The target is a gamma-glutamylcyclotransferase family protein from Desulfobulbaceae, or possibly one domain of it.

Target sequence: MHYLVFVYGTLKKGFSNHRLLTGAEFVGAAQTLEKFAMYYSTGTPIVLKEEAVSPIFGELYRVDEKILAALDSLEGHPDWYRREQVDISVDDGGQGKRLETAWLYFSLDKRGMLVPSGKFLSEVEPQW

The site spans the target's helical residues Arg19, Leu20 and Lys66 to Leu74, along with nearby loop and strand residues such as Ser16, Thr22, Trp80 and Tyr81. The binder is a nanobody, numbered sequentially along its chain rather than by an antibody scheme.

Starting binder: QVQLQESGGGLVQPGGSLRLSCSASGSEFEILFAGWYRQALGKQRELVANITPDGRTRYIDSVKGRFTISRDNAKNMVYLQMNSLKPEDTAVYFCNALVQNRVNLDDINLYWGQGTQVTVSS

Predicted starting complex, target first:
């Protein structure tokens, strides 16, 4: 059984936790249709469901049950982060954008500084 | 094939300390991240602390300042130092770790240890 997971932080390609997605299929660059709020602290972003600031930009992966369990452990789901289904626009190469529903890990705690763009670009903490 | 070996549990008086250890058997295996869970009698298992591949740590509020999770990548070990122990810390503690085979990078799986009992009682 396979699951679609939208990642916006350190799980992205080229970022520090990407190895947790070993064996997953990269589907494409993606963004949320609904607006949320991204915050950044100490090398890691979080997304809050209840604040509407921007689409969240990231990557869509197809994962199996083993990888999903590992992501749940990393994120402390459901106690620290809670994953929920959200609508995603994905660009999977040459066919234009399409809509998918995917899991997104929302933080239950607000921390750090607002990232108005909804784009996490670097693990080095930006000066705001 | 991979086994997580836990050690360091036991009986201790309130205010005492214990250090739990977790290792993956076999030199070809690498712990990518790990967490310590606990399950008290009659309760659901809860995540207590975890440590990410890049060394960031997180804790539940009830153990902050008392417990420290750490790792030694050279020894392929994860530790939970538990100080100022309280009776409510009494539980079976489980190591949970994502382990990758260095020889076959597609061999990556989540494992659980068998658990180690921690009892805090006078």
């Amino acid at each position: 059984m396979h699951y679609l997971v939208f990642v916006y932080g350190t799980l992205k390609k080229g970022f520090s936790n990407h190895r947790l997605l070993t064996g997953a299929e990269f589907v494409g660059a993606a963004q949320t249709l609904e607006k949320f709020a991204m915050y950044y602290s100490t090398g890691t972003p979080i997304v809050l469901k209840e604040e509407a600031v921007s689409p969240i930009f990231g990557e869509l992966y197809r994962v199996d049950e083993k990888i999903l369990a590992a992501l749940d452990s990393l994120e402390g789901h459901p106690d620290w982060y809670r994953r929920e289904q959200v609508d995603i626009s994905v660009d999977d190469g040459g066919q234009g954008k399409r809509l998918e529903t995917a899991w997104l890990y929302f933080s239950l705690d607000k921390r750090g500084m607002l990232v108005p763009s909804g784009k996490f670009l670097s693990e080095v903490e930006p000066q705001w | 094939q991979v086994q997580l070996q836990e050690s360091g549990g036991g009986l201790v008086q309130p205010g005492g300390s214990l250090r739990l250890s977790c290792s993956a058997s076999g030199s070809e295996f690498e712990i990518l991240f790990a967490g310590w869970y606990r399950q008290a009698l009659g309760k659901q298992r809860e995540l207590v602390a975890n440590i990410t591949p890049d060394g960031r740590t997180r804790y539940i509020d009830s153990v902050k300042g008392r417990f420290t999770i750490s790792r030694d990548n050279a020894k392929n070990m994860v530790y939970l130092q538990m100080n100022s122990l309280k009776p409510e810390d009494t539980a079976v503690y489980f190591c949970n770790a994502l382990v990758q085979n260095r020889v076959n990078l597609d061999d990556i799986n989540l494992y659980w240890g068998q658990g180690t009992q921690v009892t805090v009682s006078s």

Every structure and binding effect described here is computed, not measured. Each variant is built on the current lead, initially this starting binder, and compared with it.

## Variant 1: position 98

Q: Would the L98F variant be predicted to bind weaker than the current lead, or stronger?

A: Weaker, most likely. The binder's Leu98, in CDR3, rests against the target's Leu20 and Ala70. Phenylalanine is also hydrophobic, but this variant yields no reliable model of the complex, so contacts cannot explain the drop. Leucine stays.

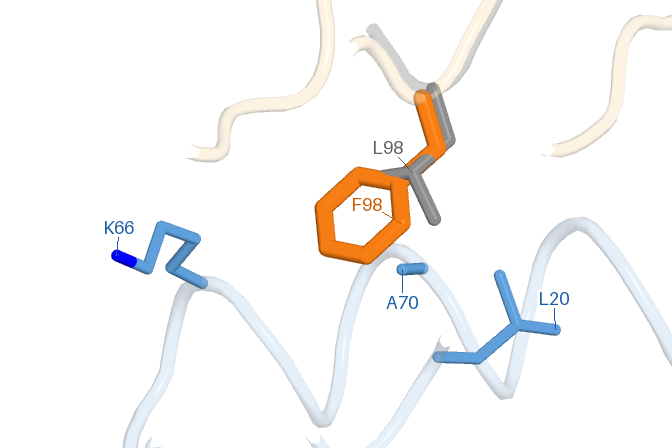
L98F near the target's Leu20, Lys66 and Ala70, with the old side chain gray, the new one orange and target residues blue. Each close-up shows one of several predicted models, with close polar atoms joined by dashes; a bond that most other predictions lack is treated as absent in the text.

## Variant 2: position 59

Q: How does Y59M affect the binder's predicted recognition of the target?

A: Recognition looks essentially the same. At this CDR2 position, tyrosine and methionine both merely graze the target's Trp80, suggesting a minor role. The binder's Tyr37 loses its hydrogen bond to the target's Ser73 without evident cost. The swap is not kept.

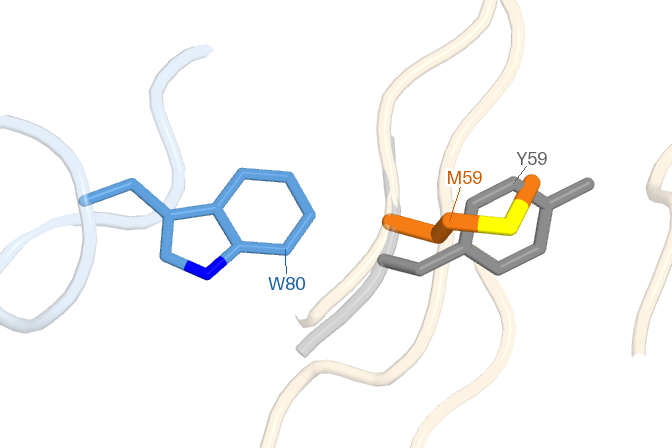
Y59M beside the target's Trp80.

## Variant 3: position 106

Q: Determine whether the D106L variant retains, exceeds or falls short of the current lead's predicted binding.

A: It exceeds it in the model. Asp106 in CDR3 only brushes the target's Thr22, while leucine brushes Thr22, Gly23 and Lys66. The binder's Arg56 also gains a hydrogen bond to the target's Ser16. A nonpolar side chain may suit this edge because it sheds water more easily than a carboxylate. This variant becomes the current lead.

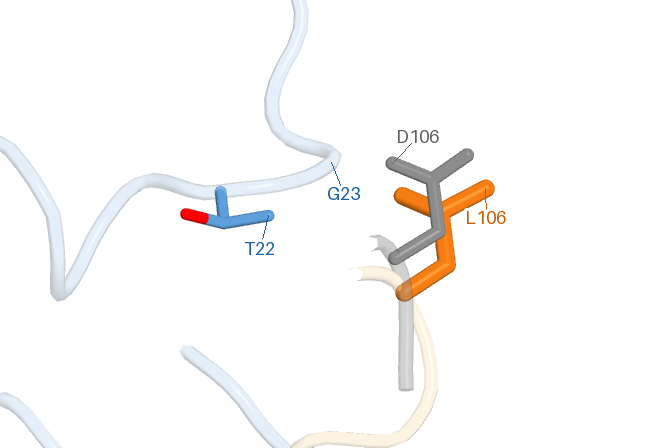
D106L beside the target's Thr22 and Gly23.

## Variant 4: positions 53 and 108

Q: Could P53L together with I108M give the binder a tighter predicted hold?

A: Yes, a tighter hold is predicted. Pro53 in CDR2 hardly reaches the target's Asn17 and Leu20, whereas leucine packs against its Arg19. In CDR3, Ile108 makes a backbone hydrogen bond to the target's Lys66, while methionine lies against Leu20 and Thr22.

The binder's Leu32 also settles onto the target's Leu20, and its Leu106 onto Thr22. Broader nonpolar packing plausibly explains the gain, though neither swap can be credited alone. Both enter the current lead.

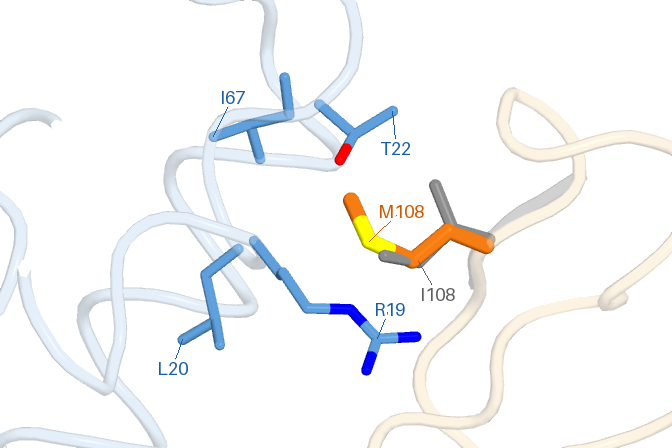
I108M with the target's Arg19, Leu20, Thr22 and Ile67.

## Variant 5: position 32

Q: Is the L32W variant predicted to be better, worse or the same for binding?

A: Far worse, by prediction. Leu32 in CDR1 nestles against the target's Arg19 and Leu20. With tryptophan, the binder cannot be placed with confidence. The large indole may not fit, but that is only an inference. Leucine stays.

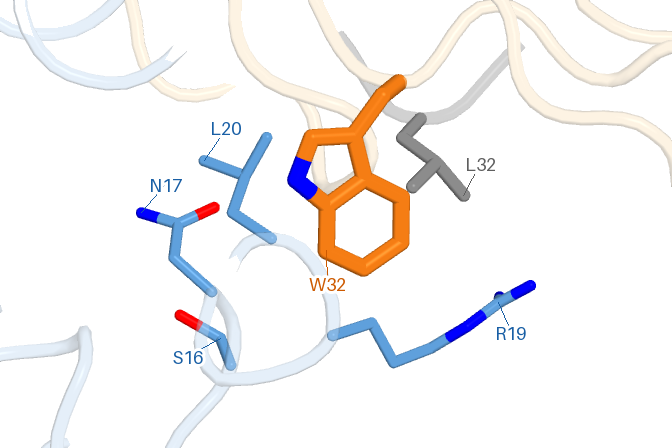
L32W near the target's Ser16, Asn17, Arg19 and Leu20.

## Variant 6: position 58

Q: Summarise the predicted binding consequence of R58W.

A: Reduced binding is expected. Arg58 in CDR2 packs against the target's Trp80, close to the like charge of its Arg111. Tryptophan removes that charge and still meets Trp80, but the binder's framework residues Leu47 and Ile60 lose their packing there. The rigid ring may disrupt a shared grip that flexible arginine allows. Arginine stays.

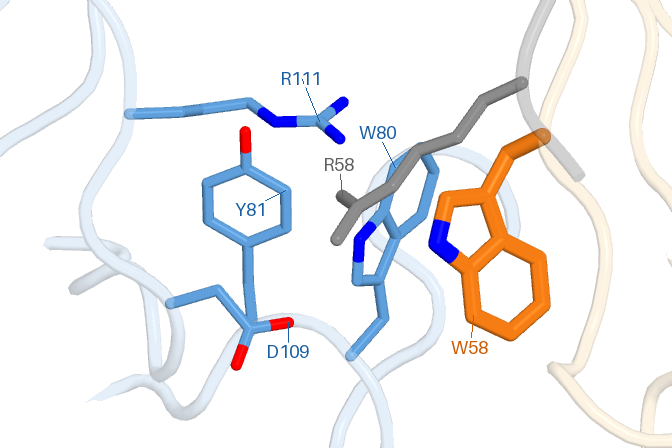
R58W with the target's Trp80, Tyr81, Asp109 and Arg111.

## Variant 7: position 32

Q: Would the L32S variant be expected to bind weaker than the current lead, or stronger?

A: Much weaker, most likely. Small, polar serine scarcely reaches the target's Arg19 and Leu20, which leucine covers, and the binder's Met108 loses its packing on the target's Thr22. Taken with L32W, this suggests a need for a medium-sized hydrophobic side chain. Leucine stays.

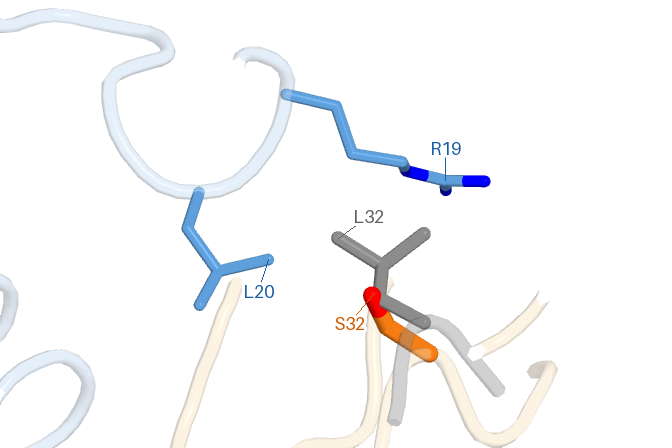
L32S beside the target's Arg19 and Leu20.

## Variant 8: position 106

Q: What does L106D do to predicted recognition of the target?

A: Recognition suffers in the model. Leu106 now packs against the target's Thr22, while the restored aspartate only skims Thr22, Gly23 and Lys66, forming no salt bridge. This reversal agrees with variant 3 and supports a nonpolar preference here. Leucine stays.

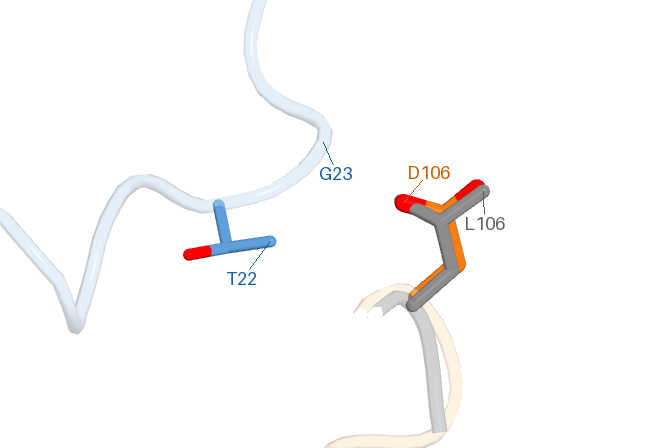
L106D beside the target's Thr22 and Gly23.

## Variant 9: position 33

Q: Determine whether the F33N variant retains, exceeds or falls short of the current lead's computed binding.

A: It is predicted to fall short. Phe33 in CDR1 spans the target's Leu20, Ser73 and Leu74. Asparagine makes only glancing contact with these and Ala70, probably leaving a largely hydrophobic patch poorly covered. The binder's Asp54 gains packing and a hydrogen bond with the target's Ser16, which does not compensate. Phenylalanine stays.

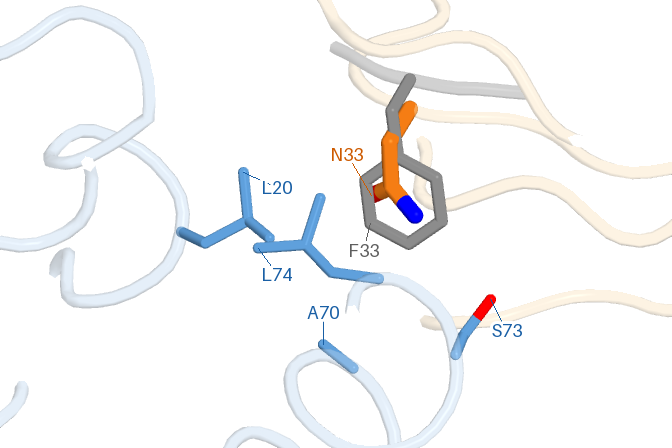
F33N with the target's Leu20, Ala70, Ser73 and Leu74.

## Variant 10: positions 106 and 110

Q: Could L106H together with L110Y tighten the modelled hold on the target?

A: No, a far looser hold is predicted. Of these CDR3 leucines, Leu106 rests on the target's Thr22 and Leu110 on its Ala69 and Ser73. Both swaps bring in more polar, rigid rings, and no dependable complex emerges. Either or both could be responsible. The leucines stay.

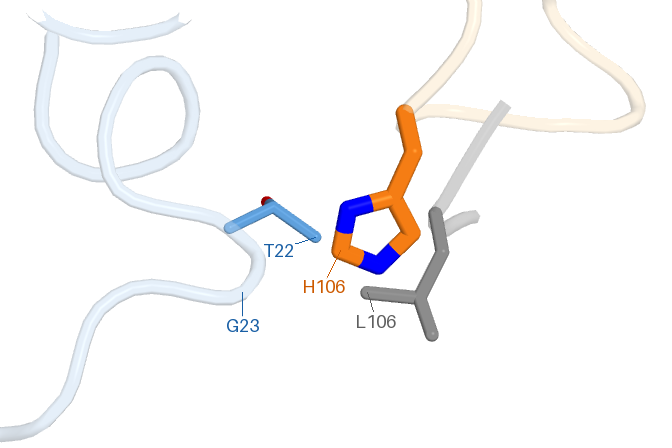
L106H near the target's Thr22 and Gly23.

## Variant 11: position 98

Q: On the current lead, is L98F predicted to be better, worse or the same for binding?

A: Far better, by prediction. Phenylalanine meets the same target residues as leucine, Leu20 and Ala70, while the binder's Met108 shifts from the target's Leu20 to Ile67. The ring may fill this hydrophobic space more completely, with methionine adjusting around it.

The same swap does worse in variant 1, before D106L, P53L and I108M are present. Its value therefore seems to depend on its surroundings, although no variant isolates which earlier swap matters. This variant becomes the current lead.

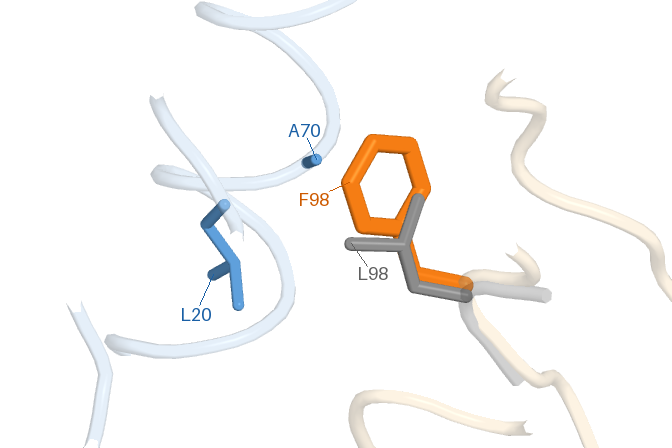
L98F beside the target's Leu20 and Ala70.

## Variant 12: position 54

Q: Summarise the computed effect of D54K on binding.

A: Binding is predicted to drop. Asp54 in CDR2 sits near the target's negative Glu123, so reversing its charge looks attractive. Lysine packs against the target's Ser16 but forms no salt bridge, and the binder's Leu110 gains packing on the target's Ala69. These contacts do not explain the loss. Aspartate stays.

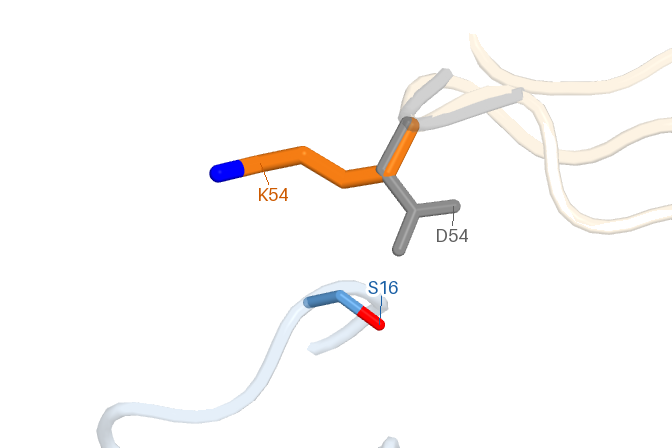
D54K beside the target's Ser16.

## Variant 13: position 108

Q: Would the M108W variant be predicted to bind weaker than the current lead, or stronger?

A: Much weaker, most likely. Met108 lies against the target's Thr22 and Ile67, with a backbone hydrogen bond to Lys66. Tryptophan keeps that bond and packs against Lys66, Ile67 and Ala70, leaving Thr22. Meanwhile the binder's Phe33 loses the target's Ala70, and its Leu53 loses Arg19. The bulky ring seems to gain contacts at other residues' expense. Methionine stays.

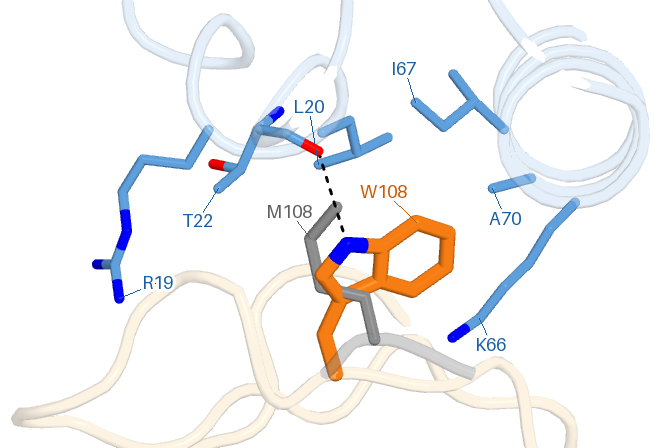
M108W with the target's Arg19, Leu20, Thr22, Lys66, Ile67 and Ala70.

## Variant 14: position 50

Q: How does N50I change predicted recognition of the target?

A: It looks essentially unchanged. Asn50 in CDR2 hydrogen-bonds to the backbone of the target's Leu74 and packs against Trp80. Isoleucine gives up both and packs against Leu74 instead, apparently an even trade. The swap is not kept.

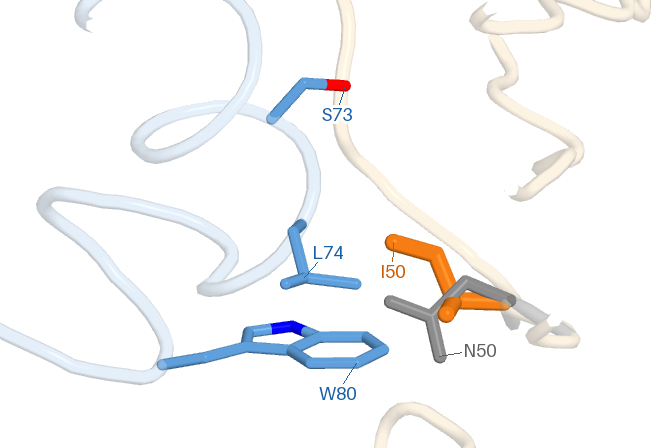
N50I with the target's Ser73, Leu74 and Trp80.

## Variant 15: position 109

Q: Determine whether the N109D variant retains, exceeds or falls short of the current lead's modelled binding.

A: It is predicted to retain it. Asn109 in CDR3 just grazes the target's Lys66, whereas aspartate packs against it and forms a salt bridge. Such pairs can add little when water already stabilises both charges, which may apply here. The swap is not kept.

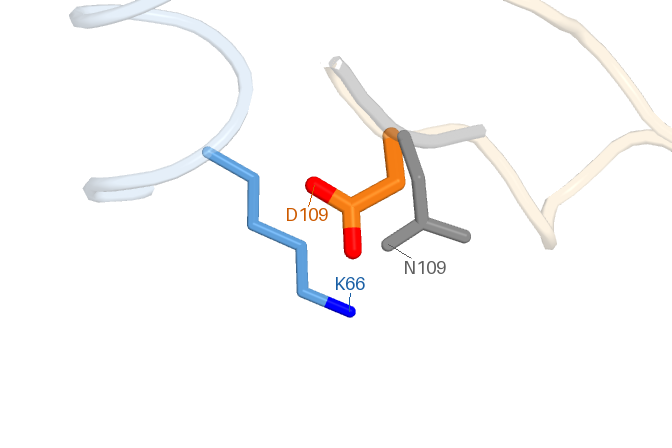
N109D beside the target's Lys66.

## Variant 16: position 33

Q: Could F33M give the binder a tighter predicted hold?

A: No, a looser one is expected. Methionine keeps phenylalanine's packing on the target's Ala70, Ser73 and Leu74 but misses Leu20. The binder's Asn50 and Arg58 gain hydrogen bonds to the target's backbone, yet its Leu110 loses the target's Ser73 and its Glu46 approaches the target's like-charged Asp79. Together with F33N, this suggests that the ring's breadth matters as well as its hydrophobicity. Phenylalanine stays.

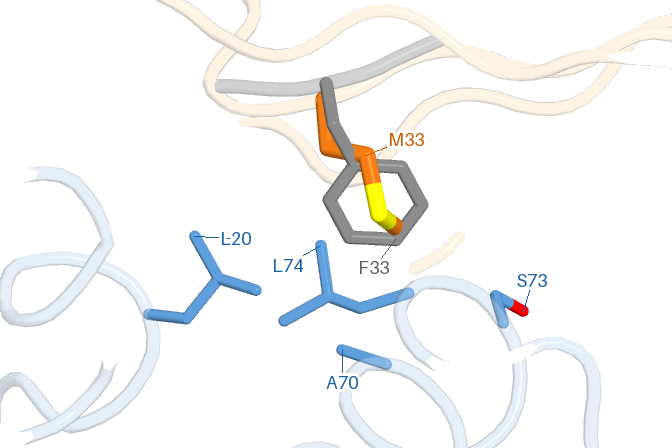
F33M with the target's Leu20, Ala70, Ser73 and Leu74.

## What the target wants

The best design overall is variant 11, carrying P53L, L98F, D106L and I108M. It has a confidently modelled interface and is predicted to bind far better than the starting binder.

Final binder: QVQLQESGGGLVQPGGSLRLSCSASGSEFEILFAGWYRQALGKQRELVANITLDGRTRYIDSVKGRFTISRDNAKNMVYLQMNSLKPEDTAVYFCNAFVQNRVNLLDMNLYWGQGTQVTVSS

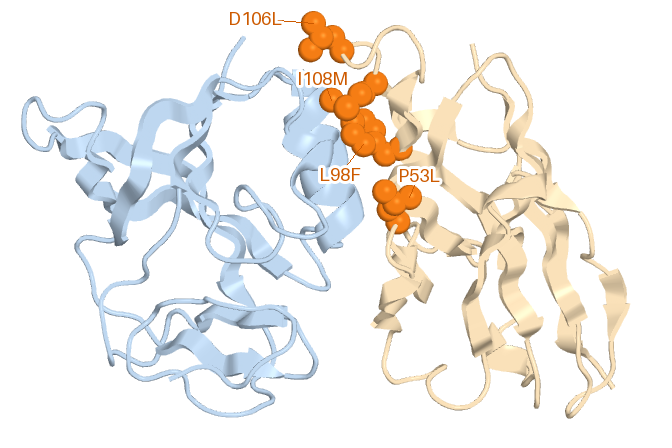
The whole final complex, with the target pale blue, the binder pale orange and side chains that differ from the start shown as orange spheres.

The predictions favor closely fitted hydrophobic cover around the target's Leu20, Ala70 and Leu74. On the binder, that means medium-sized leucine at 32, phenylalanine at 33 and, with the other retained swaps present, phenylalanine at 98. Nonpolar Leu106 covers the target's Thr22. The binder's Leu53 and flexible Met108, favored as a pair, extend the packing to the target's Arg19 and Ile67.

The binder's Leu47, Arg58 and Ile60 share the target's Trp80. Polar contacts, not tested by swaps, also remain in the model: the binder's Glu30 and Gln100 meet the target's Arg19, Tyr37 and Asn96 meet its Ser73, and Arg56 meets its Ser16 and Glu123. Binder positions 50, 59 and 109 tolerate the swaps tried without predicted gain.

The predictions argue against tryptophan at binder positions 32, 58 and 108, small polar residues at 32 and 33, methionine at 33, aspartate at 106, lysine at 54, and L106H combined with L110Y. Overall, they favor side chains that fill the nonpolar surface without displacing their neighbours.